Single-residue replacements in an antibody Fv modelled against a Microbacteriaceae N-acetyltransferase

A histidine on a β-strand lay at the centre of the site on this target, an N-acetyltransferase from Microbacteriaceae. Around it were charged and aliphatic strand residues, several loop residues, and a proline and a tryptophan in helices. All structures and outcomes described here were computed, and none was measured in the laboratory.

Target sequence: MNDITHEPDAHRYVLRRGGELVSALEYRDQGAGTVMHHTVTVPKFRGHGFAGELVEFAVNDVEARGAGPIIPSCWYVADWFARHPERRALLSRG

Starting antibody Fv: VH: QVQLVQSGAEVKKPGASVKVSCKAFGYTFTDYDLHWVRQAPGQGLEWVGWISPDQGLTNYAQKFQGRVTMTRDTSISTAYMELSRLRSDDTAVYYCARFDRRLWALDIWGQGTMVTVSS VL: DIQMTQSPSSVSASVGDRVTIACRASESIMDLLNWYQQRPGKAPQLLIYANDELQSGVPSRFSGSGSGTDFTLTINSLQPEDFATYYCQQFLFSTSTFGGGTKLEIK

Backbone model:
């Protein structure tokens, strides 16, 4: 069972599976916005969509918290926004 | 051929600053983070920090926070590490290394730059 | 910070021997453990990434194993060119640490 949580003190979102850490997305606050700078998935769990689930959760959470804009400083997050053009407004203020 | 070429050896007095360069060849510079790692004579490897060339985002080891600045010039595919307020225990070989996010590892290393700090 | 404890600090062995080097992380590192080889006077070179994946061009006598916090580098049938210092490394959560190194001396 996948469990995705926000760990605000550590500036990250984590996906756990049966308590085991599988994927993590790290960010940095920049003004009112959020710079998403590293996304990692345990090598044996790659290719199962876990990073995509994690990015979607993080993007939704940033939107809900009003912590935009999102600045994708990692390839995976940038690619995610390219594949979800309906979410592109989150890349800028306004 | 993929490679990182660093600037030449430096000799500095305590209290000075040094700026080491690392020029990338054979790959798209902005696609990979660069890490800096140093090695004092006879000692092990010590991580200094990383820079993301696309955004200029940096993160430094706590030990160097406030004394190190990492920058880059994407037009010439070159990264820089500047270390200020030098002291004798900063004497080391300073390496730049390319971080490959697919491997999650430092796959290409520069040749190293010897920085000697002496009175 | 995650500490990396590497043992032994040095080992002497003969050509043909099997050598193991241990690396322990102070907390789980998601099997994102790398090994580097550094020959005298040279820059380090990536040997193994993600615990047990050999970098391109690395001989099959090298292998990595372990999980969680405890990892091992094994060299089967030691060769003269394997004289070097070996470092483990983690890079989890935007910071990195290296083990203290293991110097391998060939008898």
């Amino acid at each position: 069972m996948n469990d995705i949580t926000h760990e605000p003190d550590a500036h990250r979102y984590v996906l756990r599976r049966g308590g085991e850490l599988v994927s993590a997305l790290e960010y940095r606050d920049q003004g009112a916005g959020t710079v998403m700078h590293h996304t990692v998935t345990v090598p044996k769990f790659r290719g199962h969509g876990f990073a995509g689930e994690l990015v979607e959760f993080a993007v939704n959470d940033v939107e809900a918290r009003g912590a935009g804009p999102i600045i994708p400083s990692c390839w995976y997050v940038a690619d995610w926004f390219a594949r979800h053009p309906e979410r592109r407004a989150l890349l800028s203020r306004g | 051929q993929v490679q990182l070429v660093q600037s030449g050896a430096e000799v500095k007095k305590p209290g000075a600053s040094v700026k080491v360069s690392c020029k990338a060849f054979g790959y798209t510079f902005t696609d990979y983070d660069l890490h800096w790692v140093r090695q004092a004579p006879g000692q092990g490897l010590e991580w200094v920090g990383w820079i993301s060339p696309d955004q200029g985002l940096t993160n430094y080891a706590q030990k160097f926070q406030g004394r190190v600045t990492m920058t880059r010039d994407t037009s010439i595919s070159t990264a820089y590490m500047e270390l200020s307020r030098l002291r004798s225990d900063d004497t080391a070989v300073y390496y730049c290394a390319r971080f490959d996010r697919r491997l999650w590892a430092l796959d290409i290393w520069g040749q190293g730059t010897m920085v000697t700090v002496s009175s | 910070d995650i500490q990396m404890t590497q043992s032994p600090s040095s080992v002497s062995a003969s050509v043909g021997d099997r050598v193991t080097i241990a690396c322990r992380a102070s907390e789980s590192i998601m099997d994102l453990l790398n090994w580097y080889q550094q020959r005298p006077g040279k820059a380090p070179q990536l040997l193994i990434y993600a615990n047990d994946e050999l970098q391109s061009g690395v001989p099959s006598r090298f292998s990595g194993s372990g999980s969680g916090t405890d990892f091992t580098l094994t060299i089967n049938s030691l060769q003269p060119e394997d004289f070097a210092t070996y470092y483990c490394q983690q890079f989890l959560f935007s910071t990195s640490t290296f083990g203290g190194g293991t110097k391998l001396e060939i008898k």

Residues were numbered sequentially along each chain, without an antibody numbering scheme. In the starting model, target His38 was surrounded by heavy-chain Asp33, Trp50 and Trp104 and light-chain Phe91. Each round made one replacement in the working design, the best-ranked variant up to that point, and was judged against it.

In round 1, light-chain Ser94Asn ranked far worse and was discarded. The serine, in CDR-L3, had hydrogen-bonded to target Glu26 through both its backbone and its side chain, whereas the variant could not be placed reliably on the target. The longer amide probably did not fit a polar contact suited to a small hydroxyl.

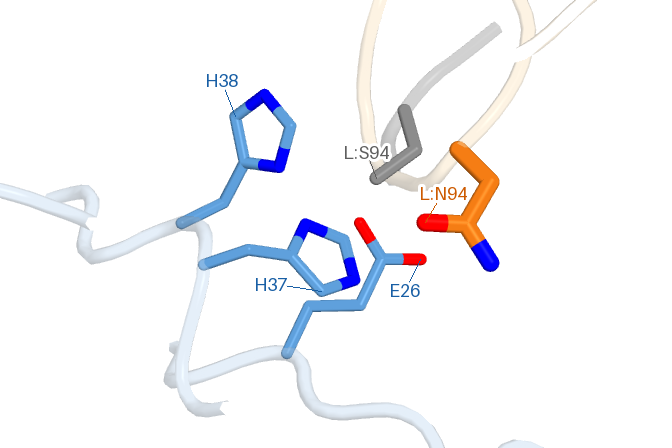
Light-chain Ser94Asn, with the old side chain in gray, the new one in orange and target Glu26, His37 and His38 in blue. In every panel, a dashed line is a polar contact in that particular model; a bond that most other predictions lack is treated as absent in the text.

Light-chain Leu32Met, in round 2, made predicted binding much weaker, so leucine stayed. This CDR-L1 residue had rested against target Val40 and Pro43. Methionine is also hydrophobic, but it gave no dependable model of the complex, suggesting that the patch preferred the compact, branched shape of leucine.

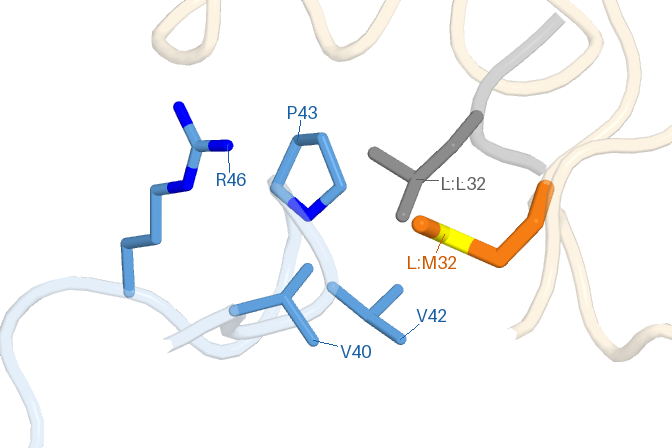
Light-chain Leu32Met beside target Val40, Val42, Pro43 and Arg46.

Round 3 introduced heavy-chain Arg101Val, which ranked worse and was dropped. From CDR-H3, the arginine had hydrogen-bonded to the backbone of target His37 and lain against Cys74. Valine only grazed target Thr39 and Arg46. It presumably lacked the reach for the earlier contacts, and its side chain cannot form hydrogen bonds.

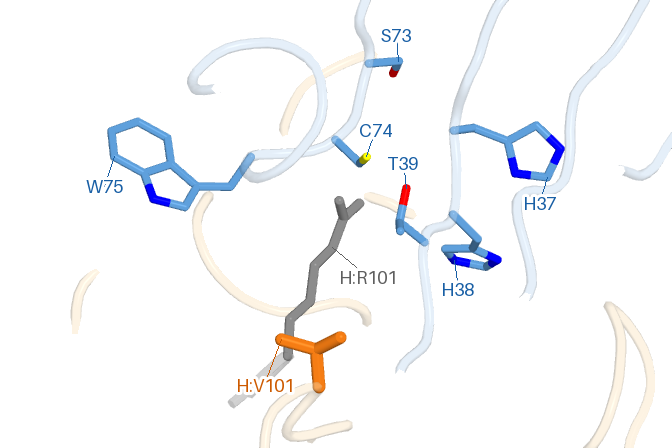
Heavy-chain Arg101Val with target His37, Thr39, Ser73 and Cys74.

In round 4, heavy-chain Trp50His was predicted to be severely damaging and was not kept. The CDR-H2 tryptophan had packed against target His38, and with histidine the binding arrangement became uncertain. A smaller, more polar ring may have covered that central residue too poorly.

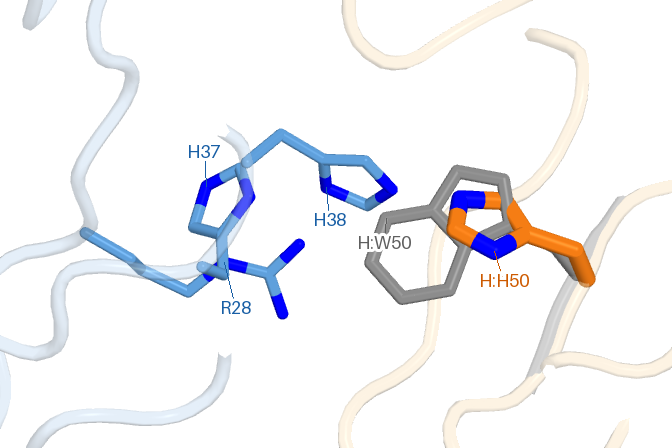
Heavy-chain Trp50His, laid onto the earlier design's pose, with target Arg28, His37 and His38.

Light-chain Phe91Ser followed in round 5 and ranked far worse, leaving the working design unchanged. The phenylalanine had met target His38 from CDR-L3, while the serine variant yielded no trustworthy complex. Removing the ring probably left a gap beside the histidine that a small polar group could not fill.

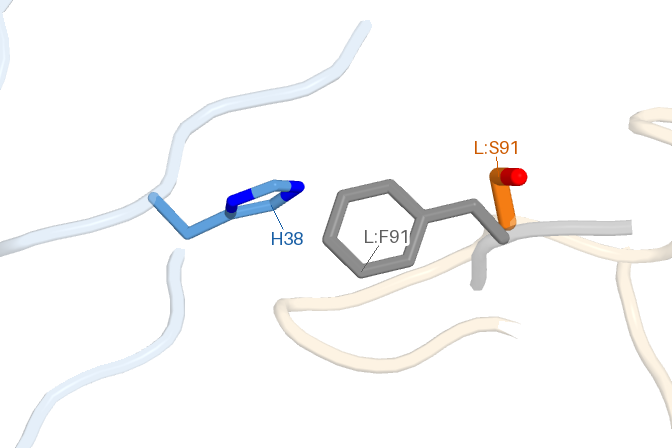
Light-chain Phe91Ser next to target His38.

With heavy-chain Asp33Glu in round 6, predicted binding was stronger, and the variant became the working design. Both acids hydrogen-bonded to target His38 from CDR-H1. Elsewhere, heavy-chain Ser52 gained a hydrogen bond to target Ser73 and light-chain Met30 reached target Thr41, while the backbone of heavy-chain Arg102 lost its bond to target Arg46. The extra methylene may have preserved the histidine contact while letting the other loops settle more favorably.

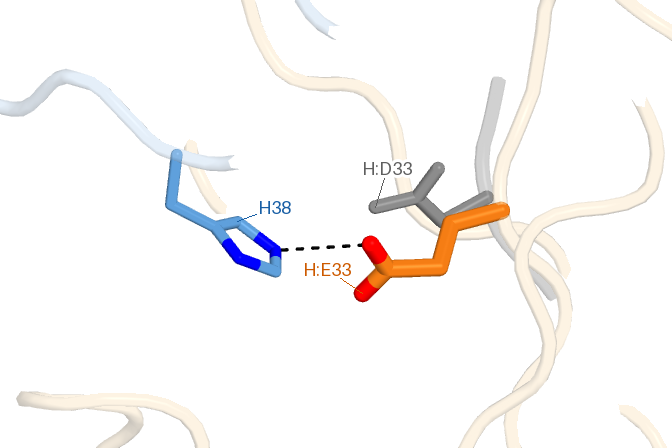
Heavy-chain Asp33Glu next to target His38.

Round 7 tested light-chain Met30Ile, which ranked worse and was set aside. The CDR-L1 methionine had spanned target Leu21, Thr41 and Val42, and isoleucine kept only Leu21 and Val42. Hydrogen bonds from heavy-chain Ser52 to target Ser73 and from heavy-chain Arg101 to that residue's backbone also disappeared. A long, flexible side chain seemed better able to cover this patch than a short, β-branched one.

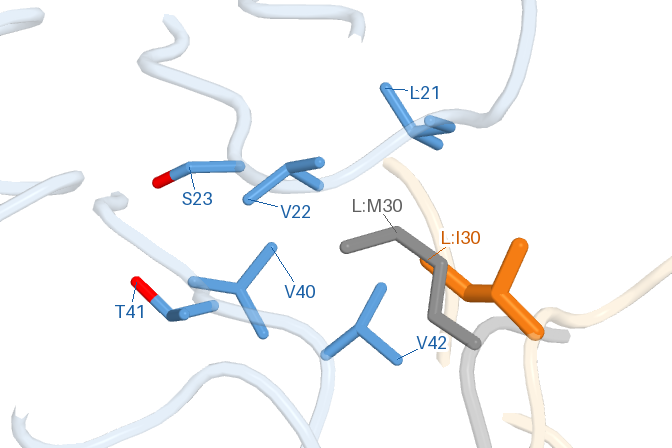
Light-chain Met30Ile among target Leu21, Val22, Thr41 and Val42.

Light-chain Asp31Phe, in round 8, greatly weakened predicted binding, and aspartate was retained. It had only brushed target Val42 and Pro43 from CDR-L1, yet the variant had no well-defined position on the target. Such slight contacts did not explain the result, although crowding by the ring or a change in loop shape was possible.

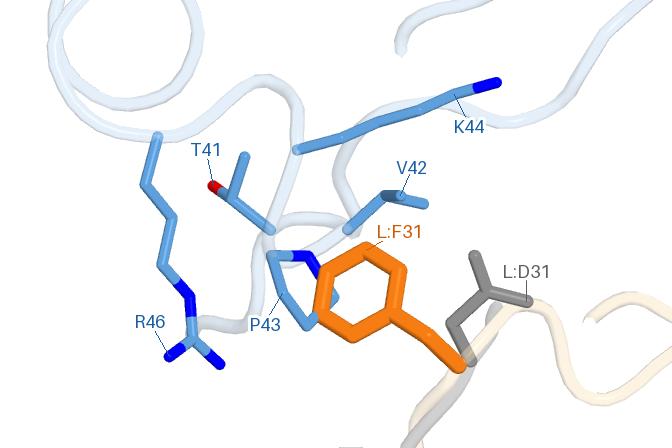
Light-chain Asp31Phe, laid onto the earlier design's pose, with target Val42, Pro43, Lys44 and Arg46.

In round 9, heavy-chain Thr58Ile ranked better and was carried forward. Either residue hydrogen-bonded to target Arg28 through the CDR-H2 backbone, so the local contact did not account for the gain. Farther away, heavy-chain Glu33 now packed against target His38 and heavy-chain Arg102 against target Trp75. Heavy-chain Ser52 lost its bond to target Ser73, and heavy-chain Trp104 its contact with target Thr39. The benefit may therefore have come indirectly, from a shift in how the Fv sat.

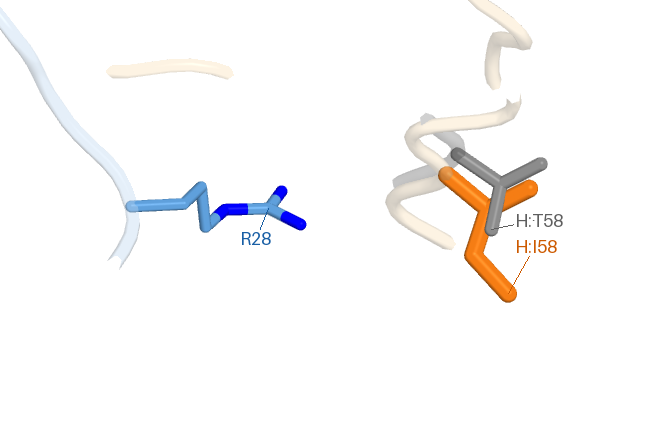
Heavy-chain Thr58Ile beside target Arg28.

The round 10 replacement, light-chain Phe93His, was predicted to be highly damaging and was rejected. The CDR-L3 phenylalanine had lain across target Arg12, Leu21 and Glu26, and no reliable complex emerged with histidine. Arginine and glutamate have nonpolar stems, which together with the leucine probably offered a surface better matched to a hydrophobic ring.

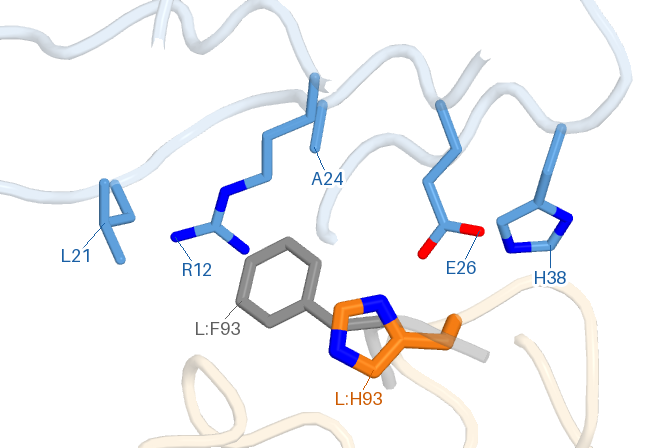
Light-chain Phe93His with target Arg12, Leu21, Ala24 and Glu26.

Heavy-chain Ile58Trp ranked about the same in round 11, so isoleucine remained. The backbone hydrogen bond to target Arg28 survived, although heavy-chain Leu57 lost contact with that arginine and heavy-chain Arg102 with target Trp75. The position evidently had room for a much larger hydrophobic residue, as might be expected where the main chain makes the contact.

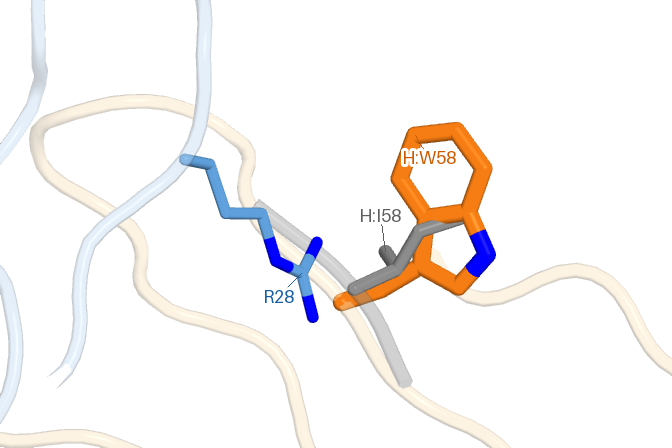
Heavy-chain Ile58Trp beside target Arg28.

In round 12, light-chain Ala50Asp was predicted to be tolerated without advantage and was not adopted. Aspartate kept this CDR-L2 position against target Pro43 and added a salt bridge to target Arg46, while heavy-chain Gln55 gained contact with target Ile71. The cost of stripping water from the charged groups may have cancelled the value of pairing them.

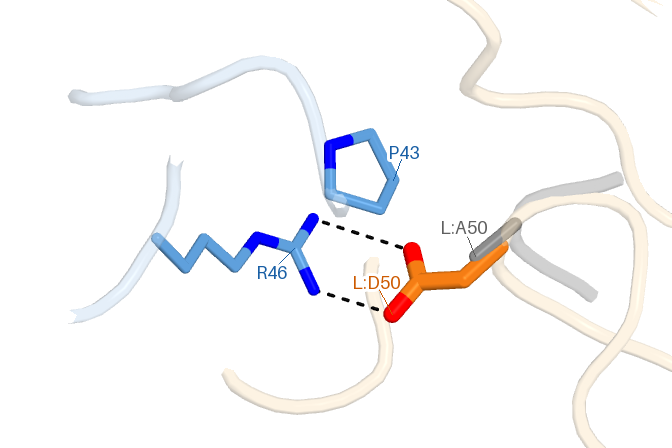
Light-chain Ala50Asp with target Pro43 and Arg46.

Round 13 brought light-chain Leu92Trp, which ranked far worse and was discarded. The CDR-L3 leucine had made only glancing contact with target Val40, and the tryptophan variant could not be positioned with confidence. The lost contact alone was an unlikely cause. The bulky indole may instead have disturbed a loop whose neighboring residues engaged the target directly.

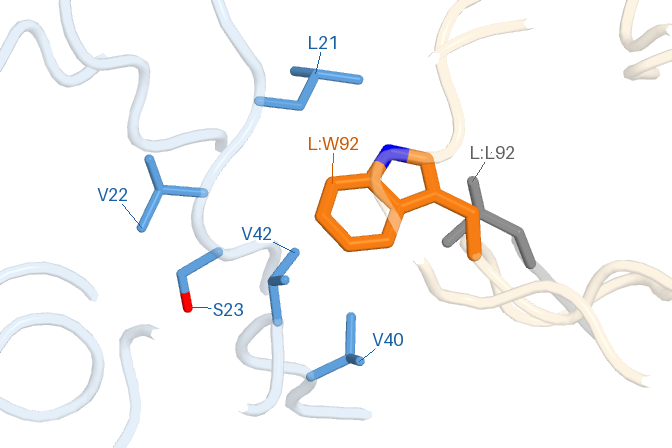
Light-chain Leu92Trp near target Leu21, Ser23, Val40 and Val42.

With heavy-chain Trp104Leu in round 14, predicted binding was much weaker, and tryptophan was kept. Its indole had extended from CDR-H3 over target His38 and Val40, whereas leucine left the complex poorly defined. Hydrophobicity alone appeared insufficient, and a broad, flat ring was probably needed to bridge these strand residues.

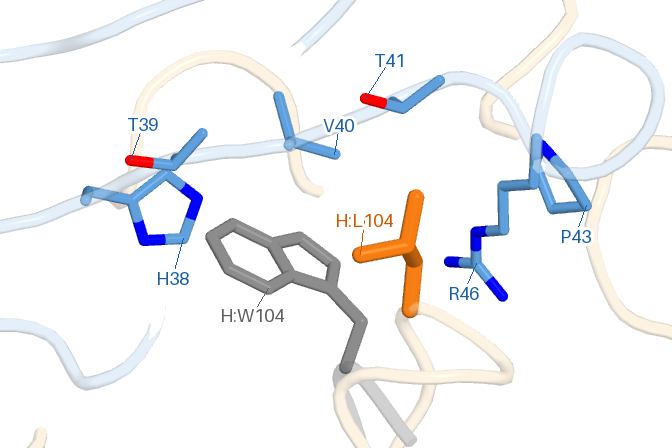
Heavy-chain Trp104Leu with target His38, Thr39 and Val40.

Heavy-chain Arg102Ser, in round 15, ranked worse and was not retained. The CDR-H3 arginine had leaned on target Trp75, but serine only skimmed target Arg46. Heavy-chain Trp104 regained contact with target Thr39, which did not make up the difference. A long side chain able to lie along the target's indole seemed useful here.

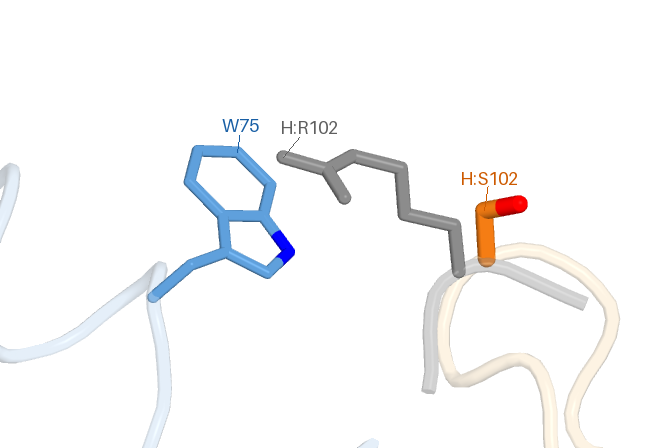
Heavy-chain Arg102Ser beside target Trp75.

In round 16, heavy-chain Arg101Glu was predicted to be advantageous and entered the working design. Arginine had hydrogen-bonded to the backbone of target His37 and Ser73 and touched Cys74. Glutamate kept the Cys74 contact, packed against target Trp75 and hydrogen-bonded to its backbone. Heavy-chain Trp104 recovered target Thr39, while heavy-chain Leu57 left target Arg28 and light-chain Ser94 lost its backbone bond to target Glu26. Taken with the valine result, this suggested that reach and a polar tip able to bond to the target backbone mattered more than positive charge.

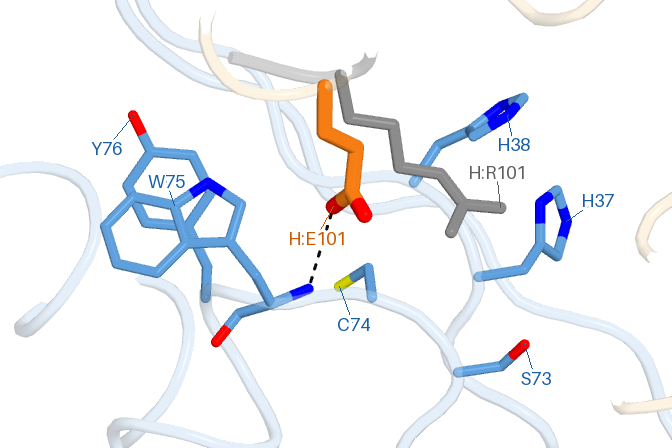
Heavy-chain Arg101Glu with target His37, Ser73, Cys74 and Trp75.

Light-chain Ser94Thr weakened predicted binding in round 17, and serine stayed. By then the serine hydrogen-bonded to target Glu26 and His38, whereas threonine made only faint contact with these and His37. Heavy-chain Leu57 gained target Val35 and light-chain Phe93 gained target Ala24, but light-chain Met30 lost target Val40 and Thr41. The added methyl group probably displaced the hydroxyl, which, like the asparagine result, pointed to a tight space.

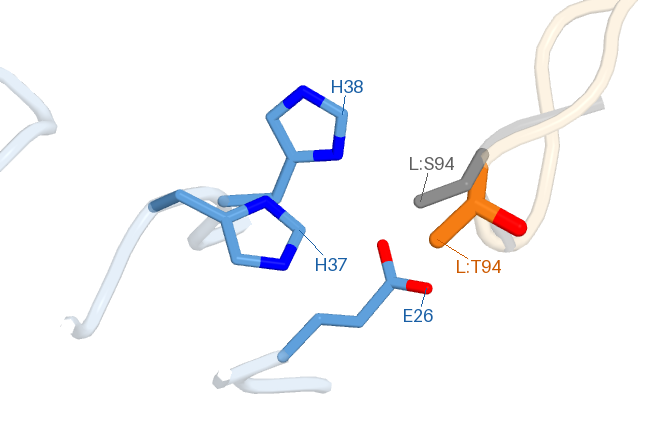
Light-chain Ser94Thr with target Glu26, His37 and His38.

The best design overall carried heavy-chain Asp33Glu + Thr58Ile + Arg101Glu with an unchanged light chain. It ranked far better than the starting Fv, and its interface was predicted with confidence.

Final antibody Fv: VH: QVQLVQSGAEVKKPGASVKVSCKAFGYTFTDYELHWVRQAPGQGLEWVGWISPDQGLINYAQKFQGRVTMTRDTSISTAYMELSRLRSDDTAVYYCARFDERLWALDIWGQGTMVTVSS VL: DIQMTQSPSSVSASVGDRVTIACRASESIMDLLNWYQQRPGKAPQLLIYANDELQSGVPSRFSGSGSGTDFTLTINSLQPEDFATYYCQQFLFSTSTFGGGTKLEIK

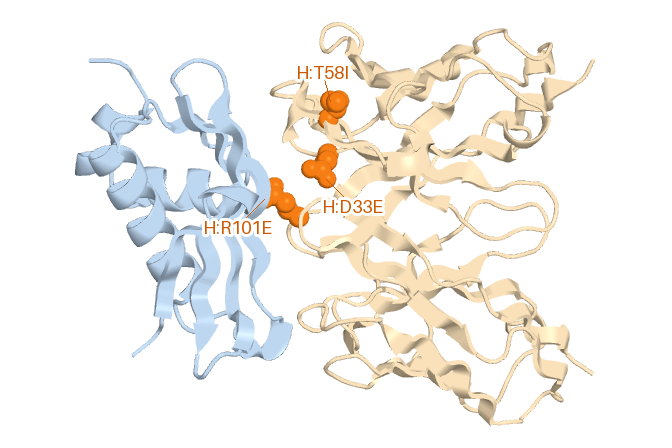
The whole final complex, with the target in pale blue, the binder in pale orange and the side chains that differ from the start as orange spheres.

Overall, the predictions favored a binder that enclosed target His38 with large aromatic rings, supplied by heavy-chain Trp50 and Trp104 and light-chain Phe91. Hydrogen bonds to that histidine came from heavy-chain Glu33, preferred over the shorter aspartate, and from light-chain Ser94, whose small hydroxyl also reached target Glu26. The surface around target Leu21 and Val40 to Pro43 was best matched by hydrophobic residues of particular shapes: flexible Met30, branched Leu32 and aromatic Phe93 of the light chain. Near target Cys74 and Trp75, the models preferred long polar side chains, with glutamate at heavy-chain 101 and arginine at 102.

Heavy-chain 58, which bonded through its backbone, accepted isoleucine or tryptophan about equally, and a salt bridge from light-chain 50 brought no clear benefit. The predictions argued against shrinking the interface aromatics or making them polar, placing short residues at heavy-chain 101 or 102, and adding bulk at light-chain 31, 92 or 94, even where the original residue hardly met the target.